# Side-chain replacements in a nanobody against a bacterial four-helix bundle protein

Target sequence: MEIVRIVYHLTKNWPREEMYGLTAQIRRAAVSIPANLAEGVGRGGPGEIGRFAQIALGSLYELDTLLYLGVELKYVPQTEVMPVRDRLTTLAKRISSFIRYQEDRK

Starting nanobody (both chains numbered sequentially): QVKLEESGGGLVQAGGSLRLSCAASGSTDSIFFTGWFRQAPGKEREFVADIYFIGGKTYYADSVKGRFTIYRDNYKNTVYLQMNSLKPEDTAVYYCNALLFDNMELYWGQGTQVTVSS

Co-folded model of the target and the binder:
């Protein structure tokens, strides 16, 4: 999942005191997106795949909010975050389409 | 980043069999699943079957269970749909798709016609 690579790069030079704080939370939210998508498949059936995709979507919105906080705290300029948030908007639409895909298979 | 090419369609008598192929090229490393939909004239596109590349899990529409089998050949980057005991109501254009895990983008092939005559 390319969003994980982008987020780790984006947060690489954030303050060291955030290593166990905001940076950890942002990175955890990013990793949770692909992890939940894969877990849904592992549990099996369109119902579980859709349910875990919903959880992945929740992690995506958490990540979006935490990126905004990174800008507000001046850890990263808005010009570097806005392309990432645009990618998250696109990814959210695609995950939502994937959830509908699972619903159509019931 | 992925191109899909369907093949194997054609005209077949009811009760017959066909095998469709979906060959993937390009950035195939991150394919999450490949699947098949079909669309008869004047009808909505409907799910037929798919296969998830992690774990090899397969799912089928109720209308094709027991008659159709989806499987993949990792060496050829190709997913197959074996269609047995074909019925006239299976007549449709069959489309393969693939979802990339990296960006969750869904790609579609151009379709292959399957016609089942009674």
């Amino acid at each position: 999942m390319e969003i994980v690579r982008i987020v780790y790069h984006l947060t690489k030079n954030w303050p060291r005191e955030e290593m166990y704080g905001l940076t950890a939370q942002i990175r955890r939210a990013a990793v949770s997106i692909p992890a939940n998508l894969a877990e849904g498949v592992g549990r099996g059936g369109p119902g579980e795949i859709g349910r875990f995709a919903q959880i992945a979507l929740g992690s995506l919105y958490e990540l979006d909010t935490l990126l905004y906080l990174g800008v507000e705290l001046k850890y990263v300029p808005q010009t570097e975050v806005m392309p990432v948030r645009d990618r998250l908007t696109t990814l959210a639409k695609r995950i939502s389409s994937f959830i509908r895909y699972q619903e159509d298979r019931k | 980043q992925v191109k899909l090419e369907e093949s194997g369609g054609g005209l077949v008598q009811a009760g017959g069999s066909l095998r469709l192929s979906c060959a993937a090229s390009g950035s195939t490393d991150s394919i999450f699943f490949t699947g098949w939909f079909r669309q008869a004239p004047g009808k909505e596109r409907e799910f037929v079957a798919d296969i998830y590349f992690i774990g090899g899990k397969t799912y089928y529409a109720d209308s094709v269970k027991g008659r159709f089998t989806i499987y993949r050949d990792n060496y050829k980057n190709t997913v197959y749909l074996q269609m047995n005991s074909l019925k006239p109501e299976d007549t449709a254009v069959y489309y393969c798709n693939a979802l990339l895990f990296d960006n969750m983008e869904l790609y579609w092939g151009q379709g292959t016609q399957v016609t089942v005559s009674s």

All structures and binding effects described here were computed, and none has been tested experimentally.

## Asn103Trp

Replacing the nanobody's CDR3 residue Asn103 with tryptophan gave a better predicted binder. Asparagine had offered only a backbone hydrogen bond to target Arg94. Tryptophan kept it, hydrogen-bonded to Glu2, and packed against Glu2, Ile3, Ile6, Arg87 and Leu91. Its broad ring probably covered nonpolar surface that asparagine could not reach. This mutant became the working design.

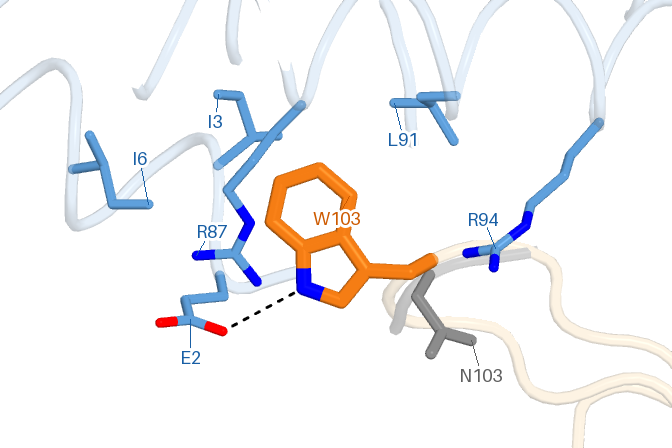
Asn103Trp near target Glu2, Ile3, Ile6, Arg87, Leu91 and Arg94, with the old side chain gray, the new one orange and the target blue. Throughout, dashed lines are the polar contacts of just the one model drawn; a bond that most other predictions lack is treated as absent in the text.

## Lys57Arg

Lys57Arg in CDR2 left predicted binding essentially unchanged. Lysine had only grazed target Val41 and Gly42, whereas arginine hydrogen-bonded to both backbones and rested against Gly44. The added contacts brought no evident benefit, and lysine was retained.

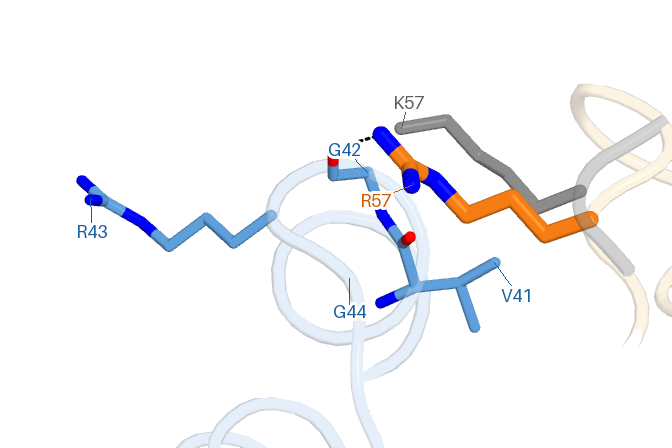
Lys57Arg beside target residues Val41 to Gly44.

## Leu99Tyr/Met104Gln

This CDR3 pair caused a large predicted loss. The nanobody's Leu99 had packed against target Phe98, and its Met104 against Leu37, Leu91, Arg94 and Phe98. The mutant could not be placed reliably on the target. Polar groups may have suited this largely hydrophobic patch poorly, but neither replacement could be blamed individually.

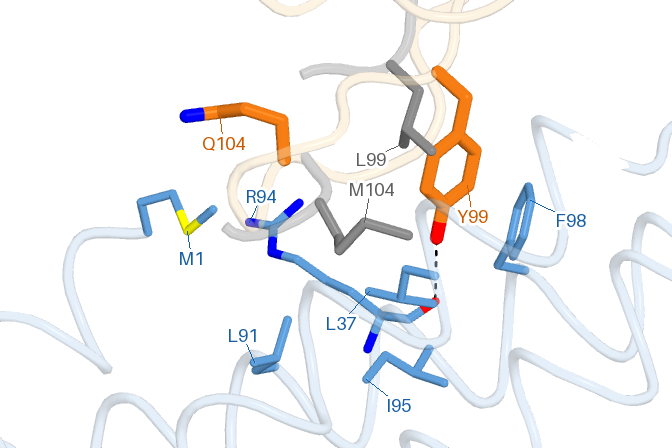
Leu99Tyr/Met104Gln with target Leu37, Leu91, Arg94, Ile95 and Phe98.

## Leu99Phe

Leu99Phe alone produced a far poorer predicted binder, with no dependable binding orientation. Because phenylalanine is also hydrophobic, the result suggested that leucine's size and shape mattered beside target Phe98.

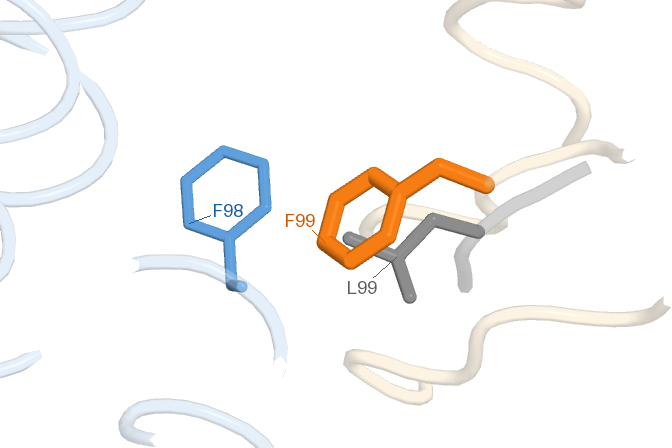
Leu99Phe next to target Phe98.

## Tyr52Ile/Leu99Phe

The Tyr52Ile/Leu99Phe mutant was greatly inferior by the score. In the working design, CDR2 Tyr52 packed against target Val41 and Ile49 and hydrogen-bonded to Gln102, a bond isoleucine's side chain cannot make. The mutant's placement was uncertain, but Leu99Phe had done as much alone, so little was learned about isoleucine.

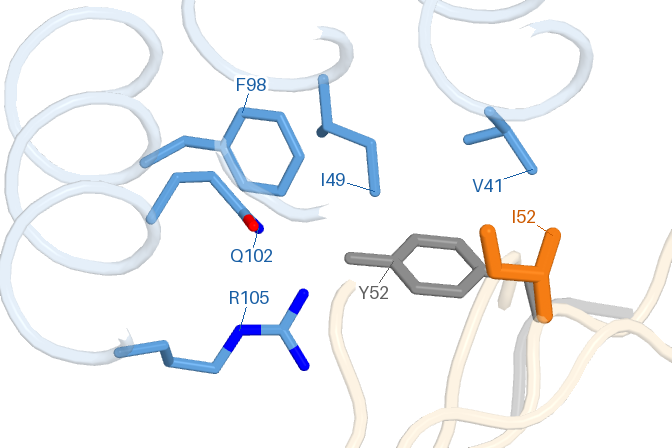
Tyr52Ile, overlaid on the earlier design's pose, with target Val41, Ile49 and Gln102.

## Asp102Phe/Trp103Asp

With Asp102Phe/Trp103Asp in CDR3, the modelled interaction became much weaker. The nanobody's Asp102 had touched target Met1 and Glu2 and hydrogen-bonded to the Glu2 backbone, despite lying near that residue's like charge. No reliable complex emerged. Exchanging the tryptophan ring for a small charged group was a plausible cause, although phenylalanine may have contributed.

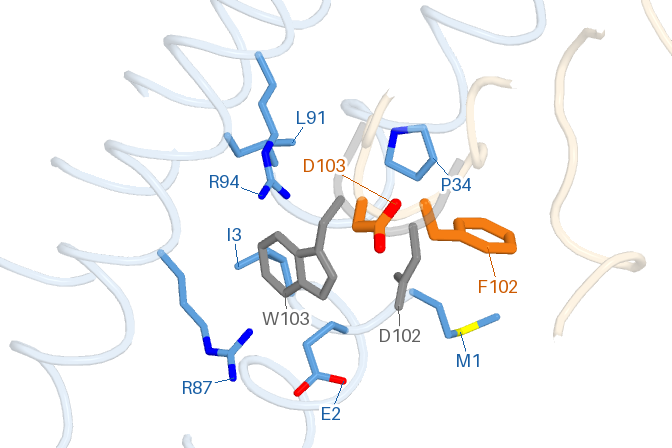
Asp102Phe/Trp103Asp with target Met1, Glu2, Ile3, Arg87 and Leu91.

## Leu99Thr/Asp102Pro

This mutant was expected to be a much weaker binder, and its position on the target was unresolved. Threonine offers less nonpolar surface than leucine for target Phe98, while proline constrains the loop and lacks aspartate's hydrogen-bonding side chain. Either could have been responsible.

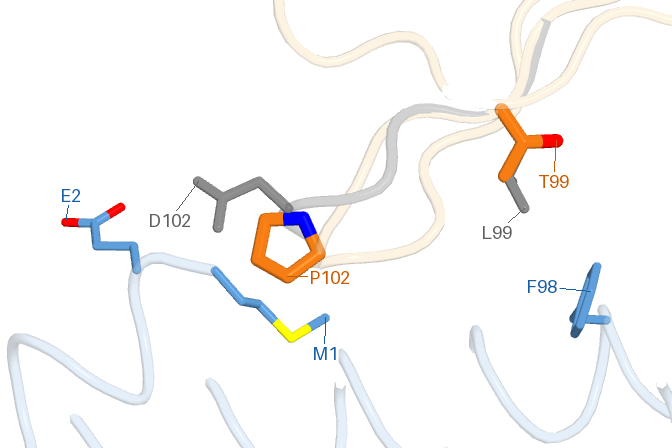
Leu99Thr/Asp102Pro, overlaid on the earlier design's pose, with target Met1, Glu2 and Phe98.

## Asp50Glu/Tyr59Phe

Two conservative CDR2 replacements, Asp50Glu/Tyr59Phe, yielded a predicted gain. Glu50 preserved aspartate's hydrogen bond to target Tyr101 and salt bridge with Arg105, and its longer side chain also packed against both. Phe59 gave up tyrosine's hydrogen bond to the target's Gly45 backbone, but still touched Gly45 and Ile49 and added Pro46. The nanobody's Asp102 also no longer sat close to the like charge of target Glu2. Both replacements entered the working design, their separate contributions unresolved.

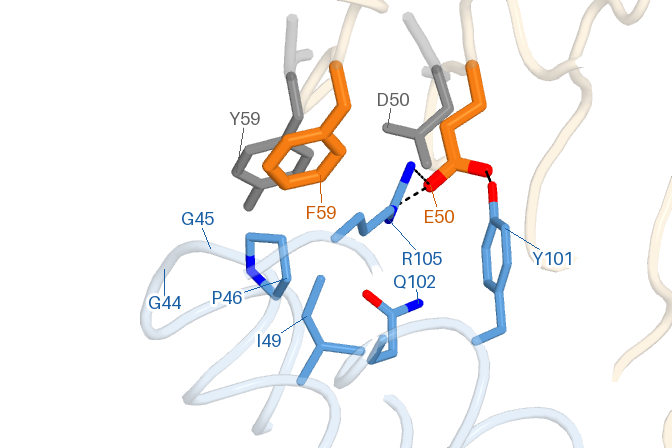
Asp50Glu/Tyr59Phe with target Gly45, Pro46, Ile49, Tyr101 and Arg105.

## Phe32Ala

Phe32Ala in CDR1 made a far poorer predicted binder. Phenylalanine had packed against target Leu37, Val41 and Phe98, whereas alanine reached only Val41. Other contacts shifted, and the nanobody's Glu50 lost its hold on target Tyr101. The ring may therefore have helped to seat the whole interface.

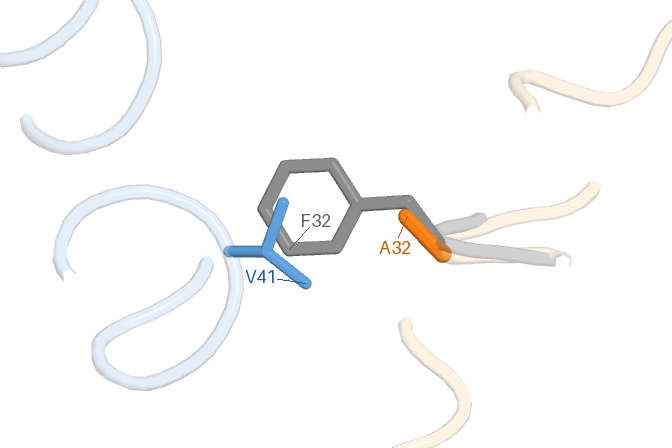
Phe32Ala beside target Val41, with the old binder overlaid on the new pose.

## Tyr52Asn/Phe101Tyr

A large predicted loss followed Tyr52Asn/Phe101Tyr, and the complex could not be modelled with confidence. Asparagine removed the CDR2 ring that had lain against target Val41 and Ile49. In CDR3, tyrosine added a hydroxyl where Phe101 had met the nonpolar target residues Pro34 and Leu37. Either change might have disturbed packing.

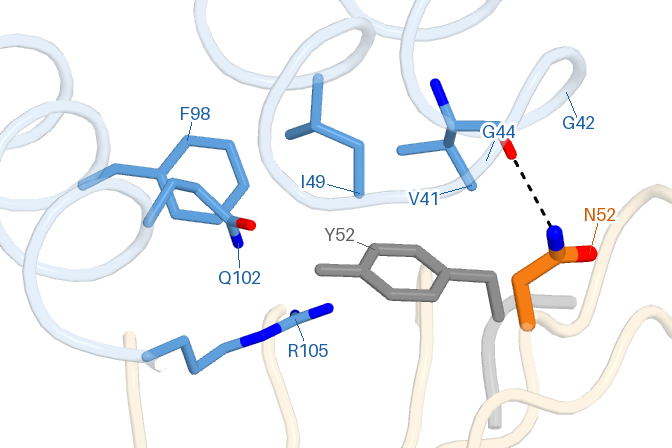
Tyr52Asn with target Val41, Ile49, Phe98, Gln102 and Arg105.

## Tyr52Thr

On its own, Tyr52Thr was far inferior by the score and gave no trustworthy placement. Threonine retains a hydroxyl but is probably too short to both cover target Val41 and Ile49 and reach Gln102. The isoleucine and asparagine mutants were consistent with this need for a long aromatic side chain.

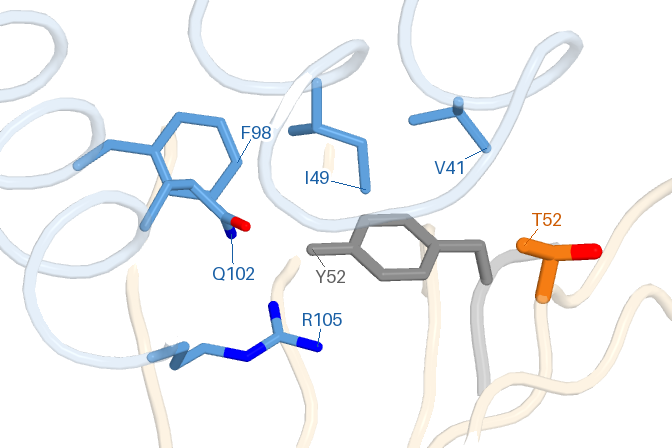
Tyr52Thr with target Val41, Ile49, Phe98, Gln102 and Arg105.

## Phe33Ala/Trp103Thr

The modelled interaction weakened greatly with Phe33Ala/Trp103Thr. In CDR1, Ala33 lost phenylalanine's contact with target Phe98, and neighbouring Phe32 parted from target Leu37 and Phe98. Thr103 kept only the backbone bond to target Arg94. A new salt bridge from the nanobody's Glu105 to Arg94 evidently did not compensate. Losing tryptophan's packing was a likely cause, though it was not isolated.

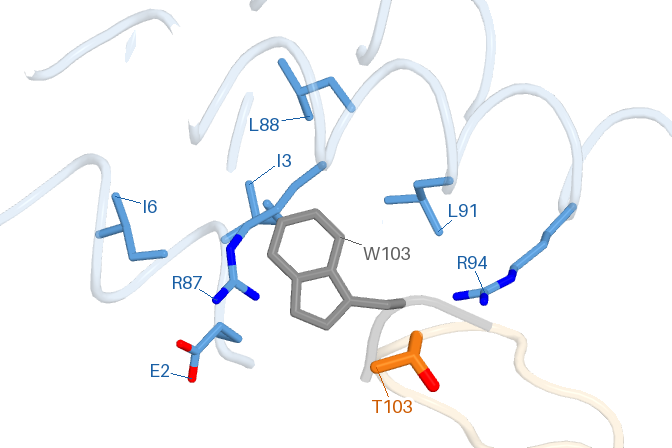
Trp103Thr with target Glu2, Ile3, Ile6, Arg87, Leu91 and Arg94.

## Glu50Asp

Reverting Glu50 to aspartate gave a poorer predicted binder. The hydrogen bond to target Tyr101 and salt bridge with Arg105 survived, but packing against both disappeared. Since the charge was unchanged, this single replacement suggested that glutamate's extra methylene helped through reach and packing.

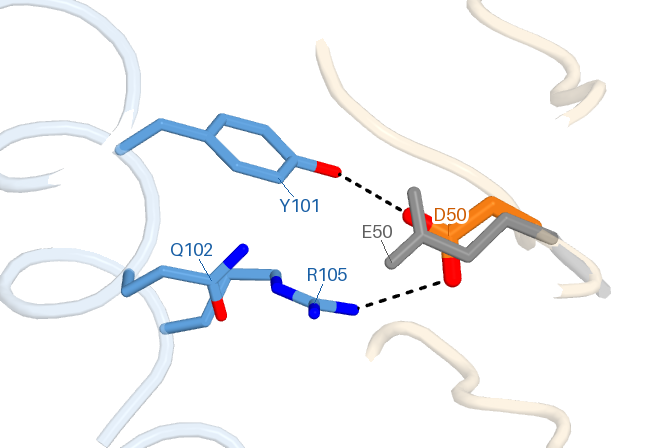
Glu50Asp with target Tyr101, Gln102 and Arg105.

## Phe59Tyr/Trp103Asn

The double reversion Phe59Tyr/Trp103Asn was expected to be a much weaker binder. Tyr59 regained its hydrogen bond to the target's Gly45 backbone but lost Pro46, while Asn103 retained just the backbone bond to target Arg94. The earlier gain from Asn103Trp alone suggested that the missing ring accounted for at least part of the loss.

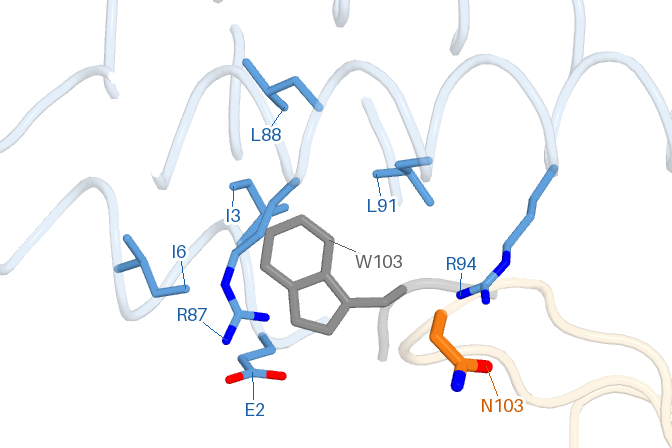
Trp103Asn with target Glu2, Ile3, Ile6, Arg87, Leu91 and Arg94.

## Glu50Asp/Trp103Asp

Placing aspartate at both positions brought a large predicted loss. Asp50 kept only the salt bridge with target Arg105. Asp103 kept the backbone bond to target Arg94 but formed no salt bridge with it or Arg87. Because Glu50Asp alone had cost less, replacing tryptophan probably deepened the loss.

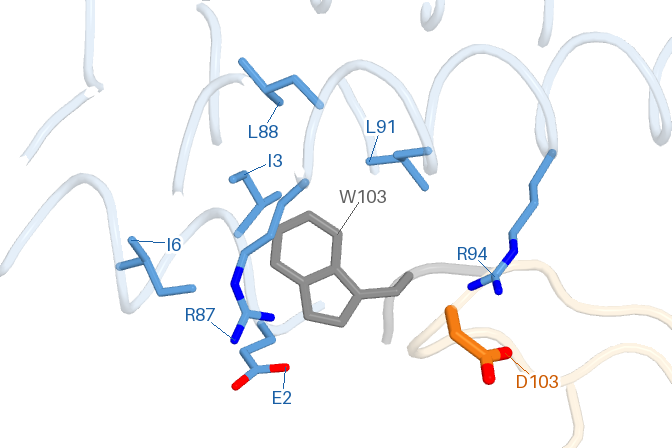
Trp103Asp with target Glu2, Ile3, Ile6, Arg87, Leu91 and Arg94.

## Phe33Ser/Asp102Glu

The Phe33Ser/Asp102Glu mutant was superior by the score. Ser33 made no lasting target contact, and the nanobody's Phe32 again parted from target Leu37 and Phe98, so those contacts alone could not explain the Phe32Ala result. Asp102 had bonded only to the target's Glu2 backbone. Glu102 hydrogen-bonded to the backbones of Met1, Glu2 and Ile3, and packed against all three and Pro34. A carboxylate suits the free backbone NH groups at the start of a helix, and glutamate's reach plausibly drove the gain, although it was not tested alone. Both replacements were kept.

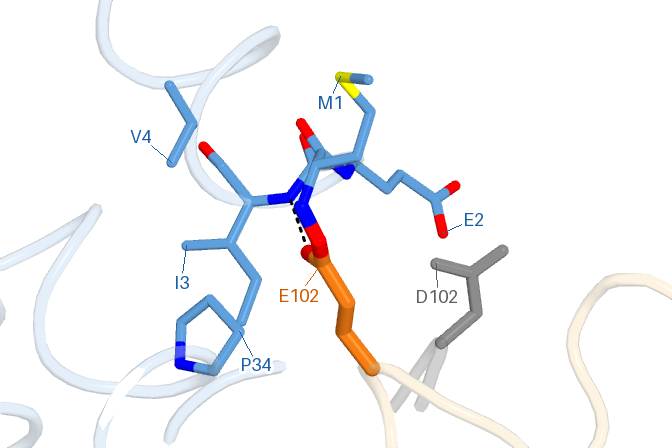
Asp102Glu with target Met1, Glu2, Ile3, Val4 and Pro34.

## The final design

The best design carried Phe33Ser/Asp50Glu/Tyr59Phe/Asp102Glu/Asn103Trp. It was a far better predicted binder than the starting nanobody, with a confidently modelled interface.

Final sequence: QVKLEESGGGLVQAGGSLRLSCAASGSTDSIFSTGWFRQAPGKEREFVAEIYFIGGKTFYADSVKGRFTIYRDNYKNTVYLQMNSLKPEDTAVYYCNALLFEWMELYWGQGTQVTVSS

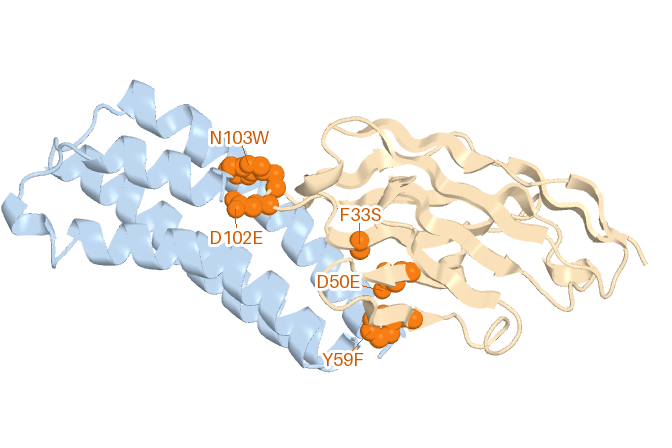
The final complex, with the target pale blue, the nanobody pale orange and side chains differing from the start as orange spheres.

## What the target wants from a binder

The predictions favored hydrophobic packing supported by well-placed polar groups. In CDR3, they favored tryptophan at 103 against target Ile3, Ile6 and Leu91, and leucine at 99 beside target Phe98. Nonpolar Phe101 and Met104 covered target Leu37 and its neighbours, though neither was varied alone. Glutamate at 102 appeared to suit the target's N-terminal backbone.

In CDR2, they favored tyrosine at 52 across target Val41, Ile49 and Gln102, and glutamate over aspartate at 50, facing target Tyr101 and Arg105. Phenylalanine was accommodated at 59, and arginine offered no advantage over lysine at 57. In CDR1, the ring at 32 was important, whereas the ring at 33 could be spared, at least alongside Glu102.

The predictions argued against shrinking nanobody residues 32, 50, 52 or 103, and against an aromatic ring at 99.